Q: The target is the sporulation protein YqfC from Anaerofustis, or possibly one domain of it: MKNFINDTKEKLTKSLQLPEEILLEKLNIEIMGNEKMNIINHKGIIFYSPENIRINTSSGLLSINGKDLLLSTLISEELIIEGQITSIEYII

The starting antibody Fv is: VH: EVQLVESGGGLVKPGGSLKLSCAASGFTFEDYNMSWVRQTPEKRLEWVAMIIFYEDETYYPDSVKGRFTISRDNAKNTLYLQMSSLRSEDTAMYYCARQSWSLAFDYWGQGTLVTVSA VL: DIQMTQSPASQSASLGESVTITCLASQTVPILLAWYQQKPGKSPQLLIYAASNLADGVPSRFSGSGSGTKFSFKISSLQAEDFVSYYCQQIYGFPYTFGGGTKLEIK

Predicted starting complex, target first:
Amino acid sequence: MKNFINDTKEKLTKSLQLPEEILLEKLNIEIMGNEKMNIINHKGIIFYSPENIRINTSSGLLSINGKDLLLSTLISEELIIEGQITSIEYII
Amino acid sequence: EVQLVESGGGLVKPGGSLKLSCAASGFTFEDYNMSWVRQTPEKRLEWVAMIIFYEDETYYPDSVKGRFTISRDNAKNTLYLQMSSLRSEDTAMYYCARQSWSLAFDYWGQGTLVTVSA
Amino acid sequence: DIQMTQSPASQSASLGESVTITCLASQTVPILLAWYQQKPGKSPQLLIYAASNLADGVPSRFSGSGSGTKFSFKISSLQAEDFVSYYCQQIYGFPYTFGGGTKLEIK
């Protein structure tokens, strides 16, 4: 069920929430400082390294850059990234 | 159903070259990272190459870097491994593997045997 | 490179028993560890991803646990088809590396 392709050129931080009629299963991203990031309703992890994590989402491919990044939680459609996050952007 | 079918294995002398192919079906091939994994006669599993699905990014262990090249043709749903400067320690069963979106390798082909001997 | 030390290399057990296989990583790999089953003459098949999550279609008698450097794989209530080989793999750092394998034999 984690099947998606969506190319986007926009930074995630400018994303708007979708209209209420499609809010179910919406991508939800919570960022706590530059150290922790909780992502709900992602569509799967494409690539992992301590410096870069790429995640497929309904809004596009999400690239998270940083140092000492790790996946501390992966349950259902929730994942938590910890480490030193330096940038977050969509990839084309 | 997902299927991966390797071909191109055979007997080759040290210093020789081979090109392996992996025909993929039953899934949208262009949406997945793909890898080659080999199993030696001693039954050790060794990852030998990966290609990222939407870019030319490729990754190799030092043991094969510079000698092996992974590539893909999305129009033909085919993964390739070009092997050169082959050594006896490259003798193995070579598997084509799909990397799932949970990062583990969720589908493997049946393998193609590469034997490197004088 | 991250070395994966898998133990035991072989294990004998009887039908209905439980067994535990261990993988130790030479450095931390948080939760990015997978377990595979390989039947004789066949390719590996994914059982567990992210240390503890069962792959689709895998019976619940299989389980995985651990994080960081020590990981365990358990088969409860062994069945005849379970007496095959098992491998762990870390997918945290390049190069991805496998444990040496465990062959499970019927006693």
């Amino acid at each position: 069920m984690k099947n998606f392709i969506n190319d986007t050129k926009e930074k995630l931080t400018k994303s708007l929430q979708l209209p209420e009629e499609i809010l179910l299963e919406k991508l939800n991203i919570e960022i706590m400082g530059n150290e922790k990031m909780n992502i709900i309703n992602h569509k799967g992890i494409i690539f992992y390294s301590p410096e870069n994590i790429r995640i497929n989402t309904s809004s596009g491919l999400l690239s998270i850059n940083g140092k000492d990044l790790l996946l501390s939680t992966l349950i259902s459609e929730e994942l938590i990234i910890e480490g030193q996050i330096t940038s977050i952007e969509y990839i084309i | 159903e997902v299927q991966l079918v390797e071909s191109g294995g055979g007997l080759v002398k040290p210093g020789g070259s081979l090109k392996l192919s992996c025909a993929a079906s039953g899934f949208t091939f262009e949406d997945y990272n793909m890898s080659w994994v080999r199993q030696t006669p001693e039954k050790r599993l060794e990852w030998v190459a990966m290609i990222i699905f939407y870019e030319d990014e490729t990754y190799y262990p030092d043991s094969v870097k510079g000698r092996f090249t992974i590539s893909r043709d999305n129009a033909k749903n085919t993964l390739y491994l070009q092997m050169s400067s082959l050594r006896s320690e490259d003798t193995a069963m070579y598997y084509c593997a799909r990397q799932s979106w949970s990062l583990a390798f969720d589908y493997w082909g049946q393998g193609t045997l590469v034997t490197v001997s004088a | 490179d991250i070395q994966m030390t898998q133990s035991p290399a072989s294990q004998s057990a009887s039908l209905g028993e439980s067994v535990t296989i261990t993988c130790l990583a030479s450095q931390t790999v948080p939760i990015l560890l997978a377990w595979y089953q390989q039947k004789p003459g066949k390719s590996p098949q994914l059982l567990i991803y992210a240390a503890s999550n069962l792959a689709d279609g895998v019976p619940s008698r299989f389980s995985g646990s651990g994080s960081g450097t020590k990981f365990s794989f358990k088969i409860s209530s062994l069945q005849a088809e379970d007496f095959v080989s098992y491998y762990c793999q870390q997918i945290y750092g390049f190069p991805y590396t496998f444990g040496g394998g465990t062959k499970l034999e019927i006693k």

Where do they meet?

A: Structures and outcomes here are all computed, with nothing measured. Numbering runs sequentially along each chain. The site is mostly hydrophobic strand surface. The VH loops cover target Gly44 to Phe47 and reach Arg54 and Leu61, while VL lies against target Tyr48, Leu70, Leu71 and Leu74.

Q: Is VH Asp31Pro/Tyr54Phe a predicted improvement or regression?

A: Neither; it performs on par. Pro31 in CDR-H1 grazes target Ile46, where aspartate had no steady contact. Phe54 in CDR-H2 still rests on target Leu61 and Ile91 but loses the hydrogen bond to Arg54, which may therefore be dispensable. The start remains the working design.

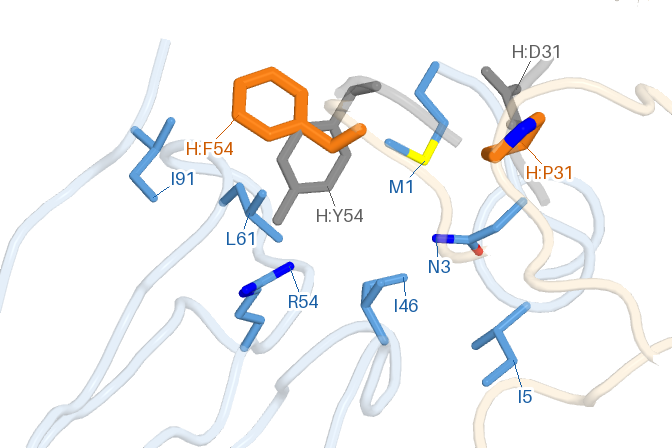
VH Asp31Pro/Tyr54Phe near target Ile46, Arg54 and Leu61, with old side chains gray, new ones orange and target residues blue. The close-ups each come from a single predicted structure, whose polar contacts are dashed; the discussion ignores those that don't recur across predictions.

Q: True or false: VH Phe53Leu is expected to favor binding.

A: False; predicted binding is about unchanged. The smaller leucine keeps target Ile46 but lets go of Leu61, and VH Met50 leaves target Phe47. The ring seems optional, though Phe53 stays.

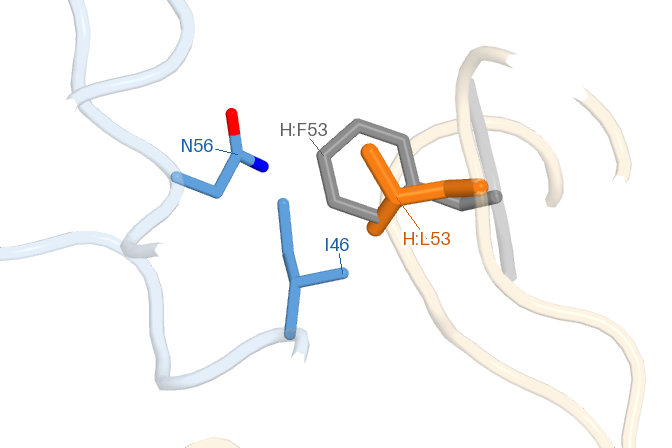
VH Phe53Leu beside target Ile46 and Asn56, with the old binder overlaid on the new pose.

Q: Is VH Tyr54Trp/Leu103Lys modelled as a stronger or weaker binder?

A: Far weaker, and it is dropped. Leu103 in CDR-H3 sat against target Ile45 and Phe47, so lysine may bring charge into a greasy patch, while tryptophan might crowd target Arg54 and Leu61. The mutant has no reliable pose to check either idea against.

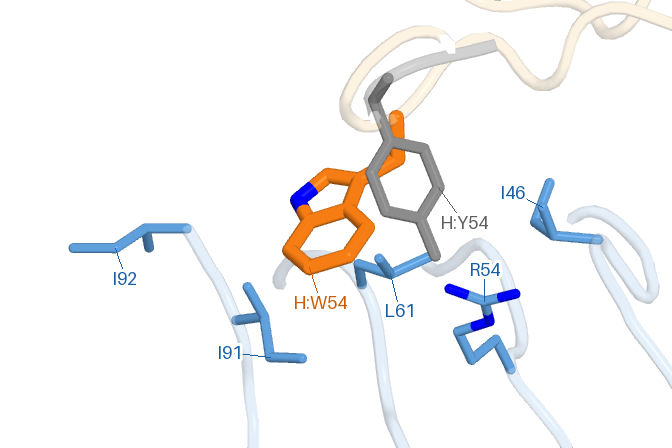
VH Tyr54Trp with target Ile46, Arg54 and Leu61.

Q: Does VH Trp101Tyr improve predicted binding or set it back?

A: It improves it, and becomes the working design. Tyrosine keeps this CDR-H3 position's contact with target Gly44 and its backbone-to-backbone hydrogen bond with Ile45. It also reaches target Ile46, a plausible source of the gain.

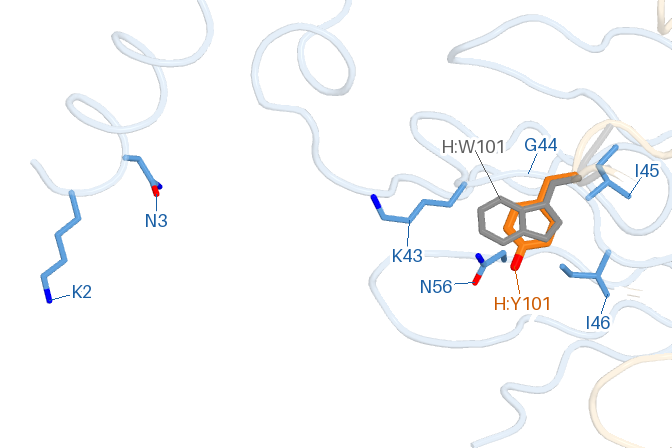
VH Trp101Tyr with target Gly44, Ile45 and Ile46.

Q: Would VH Ile52Leu/Tyr54Asp favor binding in the model?

A: Yes, and both mutations carry forward. Leu52 lies on target Phe47 as isoleucine did. Asp54 gives up tyrosine's contacts with target Arg54 and Leu61 and makes no steady replacement. An acid near arginine could help, but the contacts don't explain the gain.

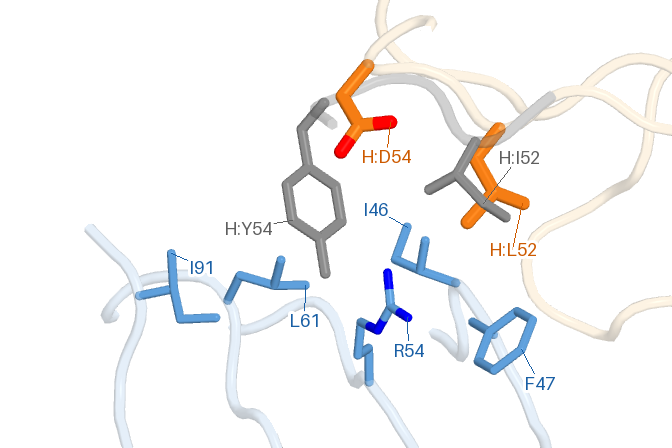
VH Ile52Leu/Tyr54Asp near target Phe47, Arg54 and Leu61.

Q: Stronger or weaker in prediction: VL Pro30Gly/Tyr92Phe?

A: Stronger, so this is the new working design. Gly30 in CDR-L1 only brushes target Leu70, where proline rested. Phe92 in CDR-L3 loses a hydrogen bond to target Tyr48 but now nestles against Tyr48, Pro50 and Leu70. VH Leu103 also picks up target Phe47 and Tyr48. Broader nonpolar packing may be responsible, though neither mutation can take the credit alone.

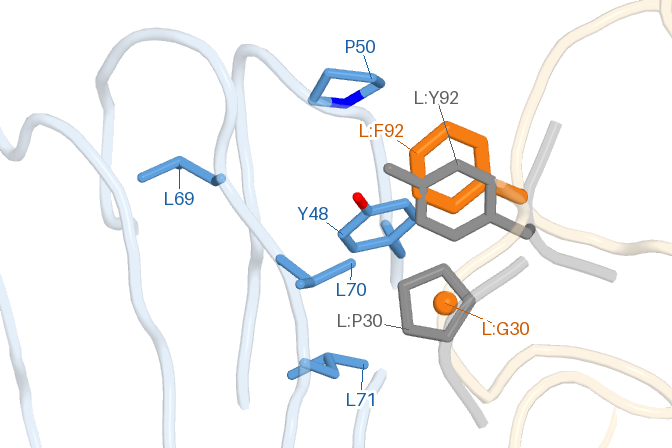
VL Pro30Gly/Tyr92Phe with target Tyr48, Pro50 and Leu70.

Q: Is VL Leu32Ile a computed improvement or regression?

A: A regression, so Leu32 stays. Both isomers touch target Tyr48 and Leu71, although VH Leu103 slips off target Phe47. Branching nearer the backbone may fit less well, but the contacts leave the cause unclear.

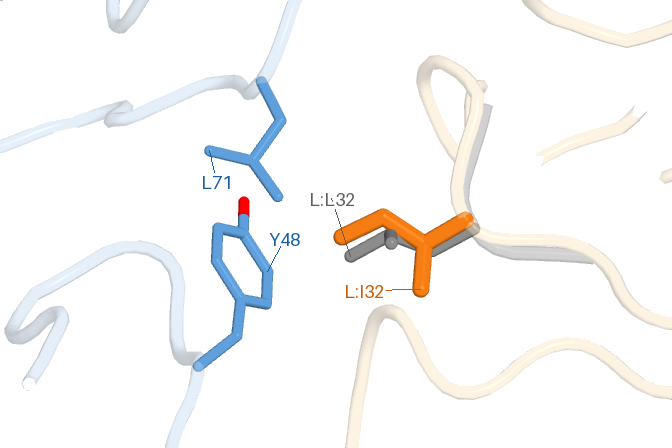
VL Leu32Ile against target Tyr48 and Leu71.

Q: True or false: VH Leu52Ile/Phe53Gln/Leu103Phe should favor binding.

A: False; it is predicted to disfavor binding heavily and is discarded. Ile52 only skims target Phe47 and Arg54, and Gln53 sets a polar group against Ile46. Phe103 keeps leucine's partners, target Ile45, Phe47 and Tyr48, but its bulk might disturb the fit. Whatever the cause, a new salt bridge from VH Glu55 to target Arg54 does not compensate.

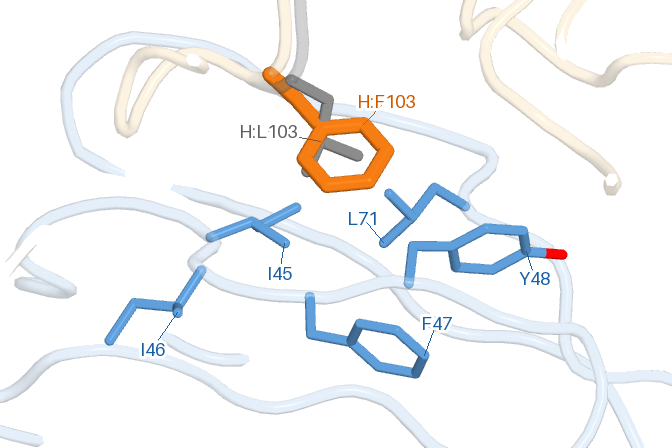
VH Leu103Phe among target Ile45, Phe47 and Tyr48.

Q: Which describes VL Ile31Gln/Phe92Glu in the model, stronger or weaker?

A: Much weaker; the working design stands. Gln31 trades packing on target Leu71 and Thr73 for a hydrogen bond to the Ser72 backbone. Glu92 hydrogen-bonds to target Tyr48 but loses Pro50 and Leu70. Polar groups are costly to strip of water, and these bonds probably cannot repay the lost hydrophobic contact.

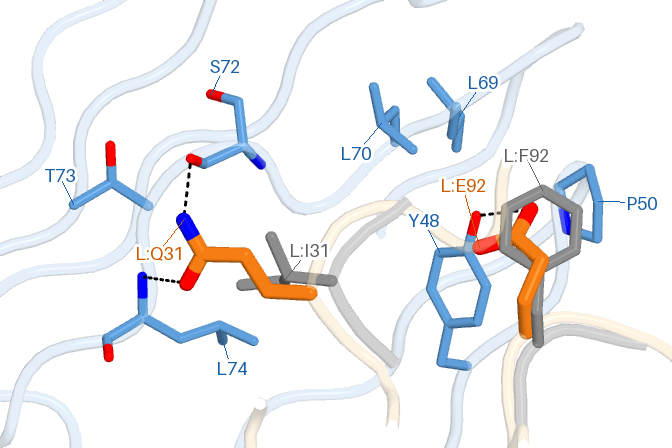
VL Ile31Gln/Phe92Glu with target Tyr48, Pro50, Leu70 and Ser72.

Q: Is VH Glu30Asp/Tyr101Phe expected to be an advance or a setback?

A: Neither, and it is not kept. Neither acid at 30 holds the target steadily. Phe101 preserves tyrosine's contacts with target Gly44, Ile45 and Ile46, suggesting the hydroxyl matters little. VL Ile31 loses target Leu71 without evident cost.

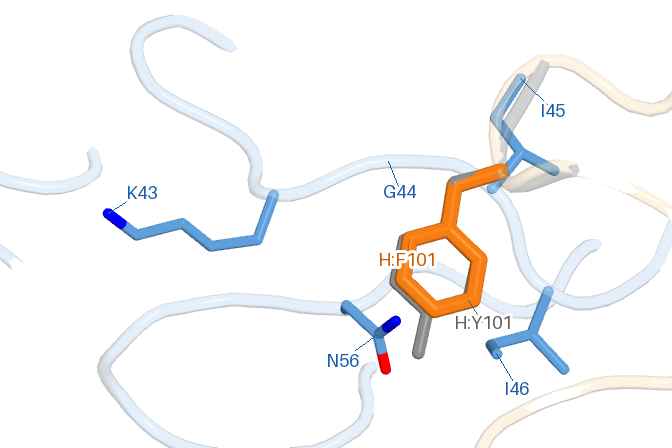
VH Glu30Asp/Tyr101Phe, showing position 101 by target Gly44, Ile45 and Ile46.

Q: Would VH Glu55Asn favor predicted binding?

A: No; it comes out level, and Glu55 stays. Glutamate had no steady partner, and asparagine just grazes target Arg54. The salt bridge to that arginine passes from VH Glu57 to VH Asp54, which also touches target Leu61, while VH Leu103 leaves target Tyr48. The exchanges appear to balance.

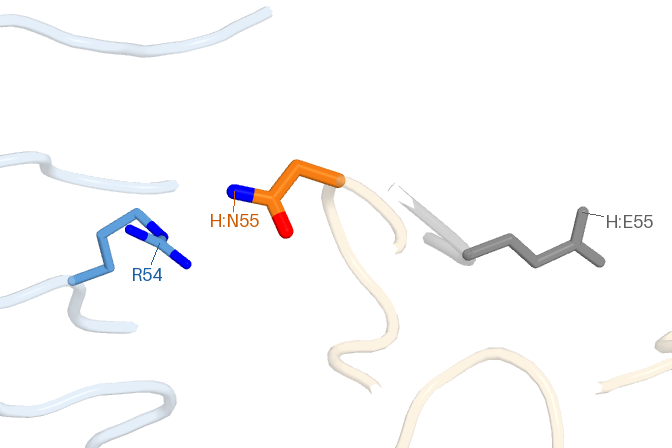
VH Glu55Asn near target Arg54, with the old binder overlaid on the new pose.

Q: Is VL Leu32Met/Phe92Val predicted to bind more strongly or more weakly?

A: More weakly, so it is set aside. Met32 keeps target Leu71 but loses Tyr48, and the short Val92 keeps Tyr48 but misses Pro50 and Leu70. VH Leu103 also leaves target Phe47. Being hydrophobic seems insufficient without the shape and reach to cover this patch.

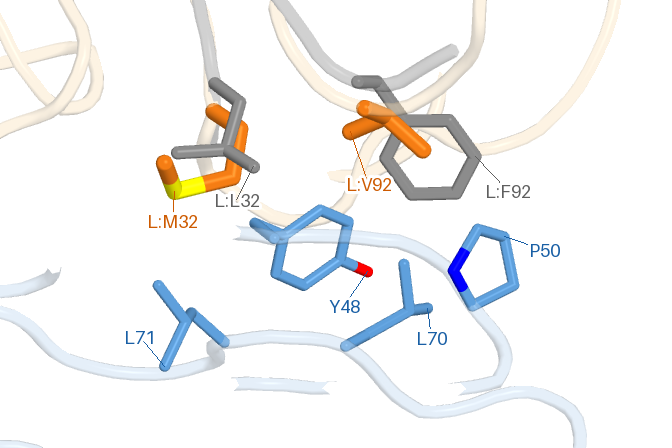
VL Leu32Met/Phe92Val with target Tyr48, Pro50, Leu70 and Leu71.

Q: Is the reversion VH Tyr101Trp a modelled improvement or regression?

A: Neither, so Tyr101 remains. Tryptophan retains target Gly44 and the Ile45 backbone bond, leaves Ile46, and now spreads over His42, Leu74, Ile75 and Ser76. VH Leu103 loses target Phe47 and Tyr48, perhaps offsetting that. Tyrosine's earlier advantage apparently depends on the surrounding sequence.

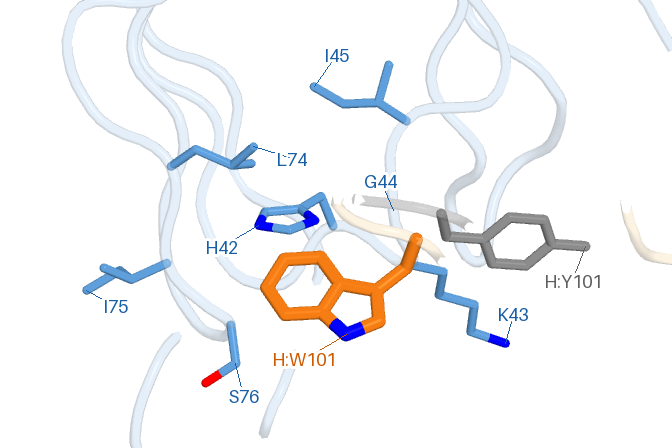
VH Tyr101Trp with target His42, Gly44, Leu74, Ile75 and Ser76.

Q: True or false: VH Asn33Gln/Leu52Tyr/Tyr101Lys would favor binding.

A: False; predicted binding falls sharply, and the mutant is rejected. A longer Gln33 could spoil asparagine's hydrogen bond to the target Ile46 backbone, Tyr52 could crowd target Phe47, and Lys101 removes the ring over target Gly44. With the pose so uncertain, these remain guesses.

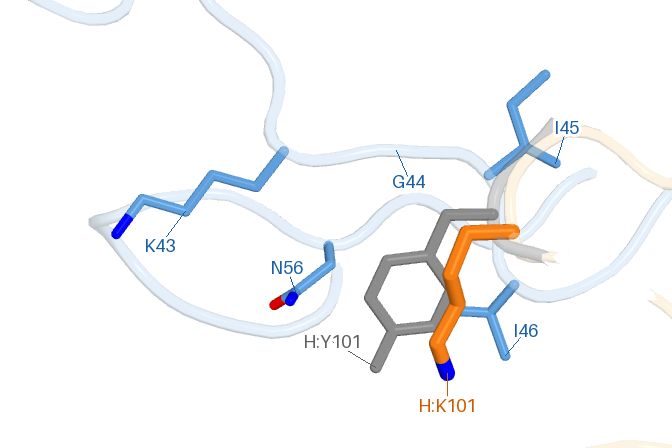
VH Tyr101Lys near target Gly44, Ile45 and Ile46.

Q: Is VH Glu55Asn/Asp56Gly/Tyr101Trp computed to be stronger or weaker?

A: Stronger, and it becomes the working design. Trp101 again spreads toward target His42 and Leu74 to Ser76, while VH Leu103 loses target Phe47 and Tyr48. Asn55 skims target Arg54, and VH Asp54 takes over the salt bridge from VH Glu57 while packing against target Ile46 and Leu61. Position 56 has no steady contact before or after. Asn55 and Trp101 are each neutral alone, so glycine may let CDR-H2 settle better, or the mutations may work only together.

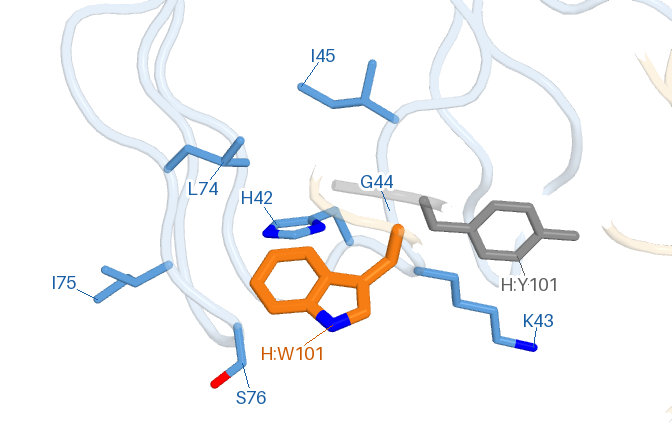
VH Tyr101Trp alongside target His42, Gly44, Ile45 and Leu74.

Q: Does VL Phe92Tyr improve or worsen predicted binding?

A: Neither; Phe92 stays. Both rings lie against target Tyr48 and Pro50, so the hydroxyl appears immaterial in this setting.

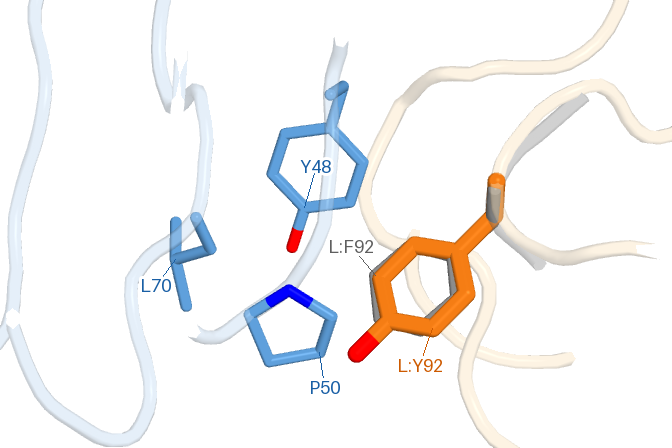
VL Phe92Tyr with target Tyr48, Pro50 and Leu70.

Q: Which design is best overall?

A: The one carrying VH Ile52Leu/Tyr54Asp/Glu55Asn/Asp56Gly and VL Pro30Gly/Tyr92Phe, with VH Trp101 restored. Its interface is confidently modelled, and it is predicted to bind far better than the start: VH: EVQLVESGGGLVKPGGSLKLSCAASGFTFEDYNMSWVRQTPEKRLEWVAMILFDNGETYYPDSVKGRFTISRDNAKNTLYLQMSSLRSEDTAMYYCARQSWSLAFDYWGQGTLVTVSA VL: DIQMTQSPASQSASLGESVTITCLASQTVGILLAWYQQKPGKSPQLLIYAASNLADGVPSRFSGSGSGTKFSFKISSLQAEDFVSYYCQQIFGFPYTFGGGTKLEIK

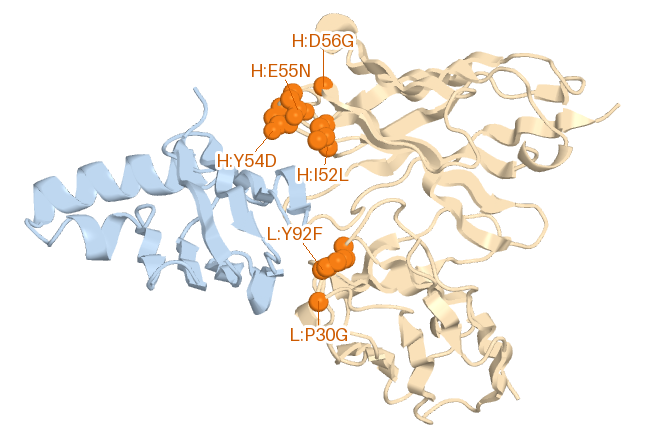
The final complex, target pale blue and binder pale orange, with side chains that differ from the start as orange spheres.

Q: What does this target want from a binder?

A: The predictions favor well-fitted hydrophobic cover. VH Leu52, VH Tyr59 and VL Phe94 meet target Phe47, VH Leu103 meets Ile45, and phenylalanine or leucine at VH 53 covers Ile46. Around target Tyr48, they favor leucine at VL 32 and an aromatic at VL 92, with VL Ile31 beside target Leu71.

They also favor an aromatic at VH 101 over target Gly44. That residue and VH Asn33 hydrogen-bond to the target backbone at Ile45 and Ile46, respectively. Charge fits near target Arg54, paired with VH Asp54 in a loop carrying Asn55 and Gly56.

They disfavor shrinking or reshaping the VL side chains around target Tyr48. Above all, they disfavor mutants that put polar or charged residues in the packing positions, though those changes only appear in combinations.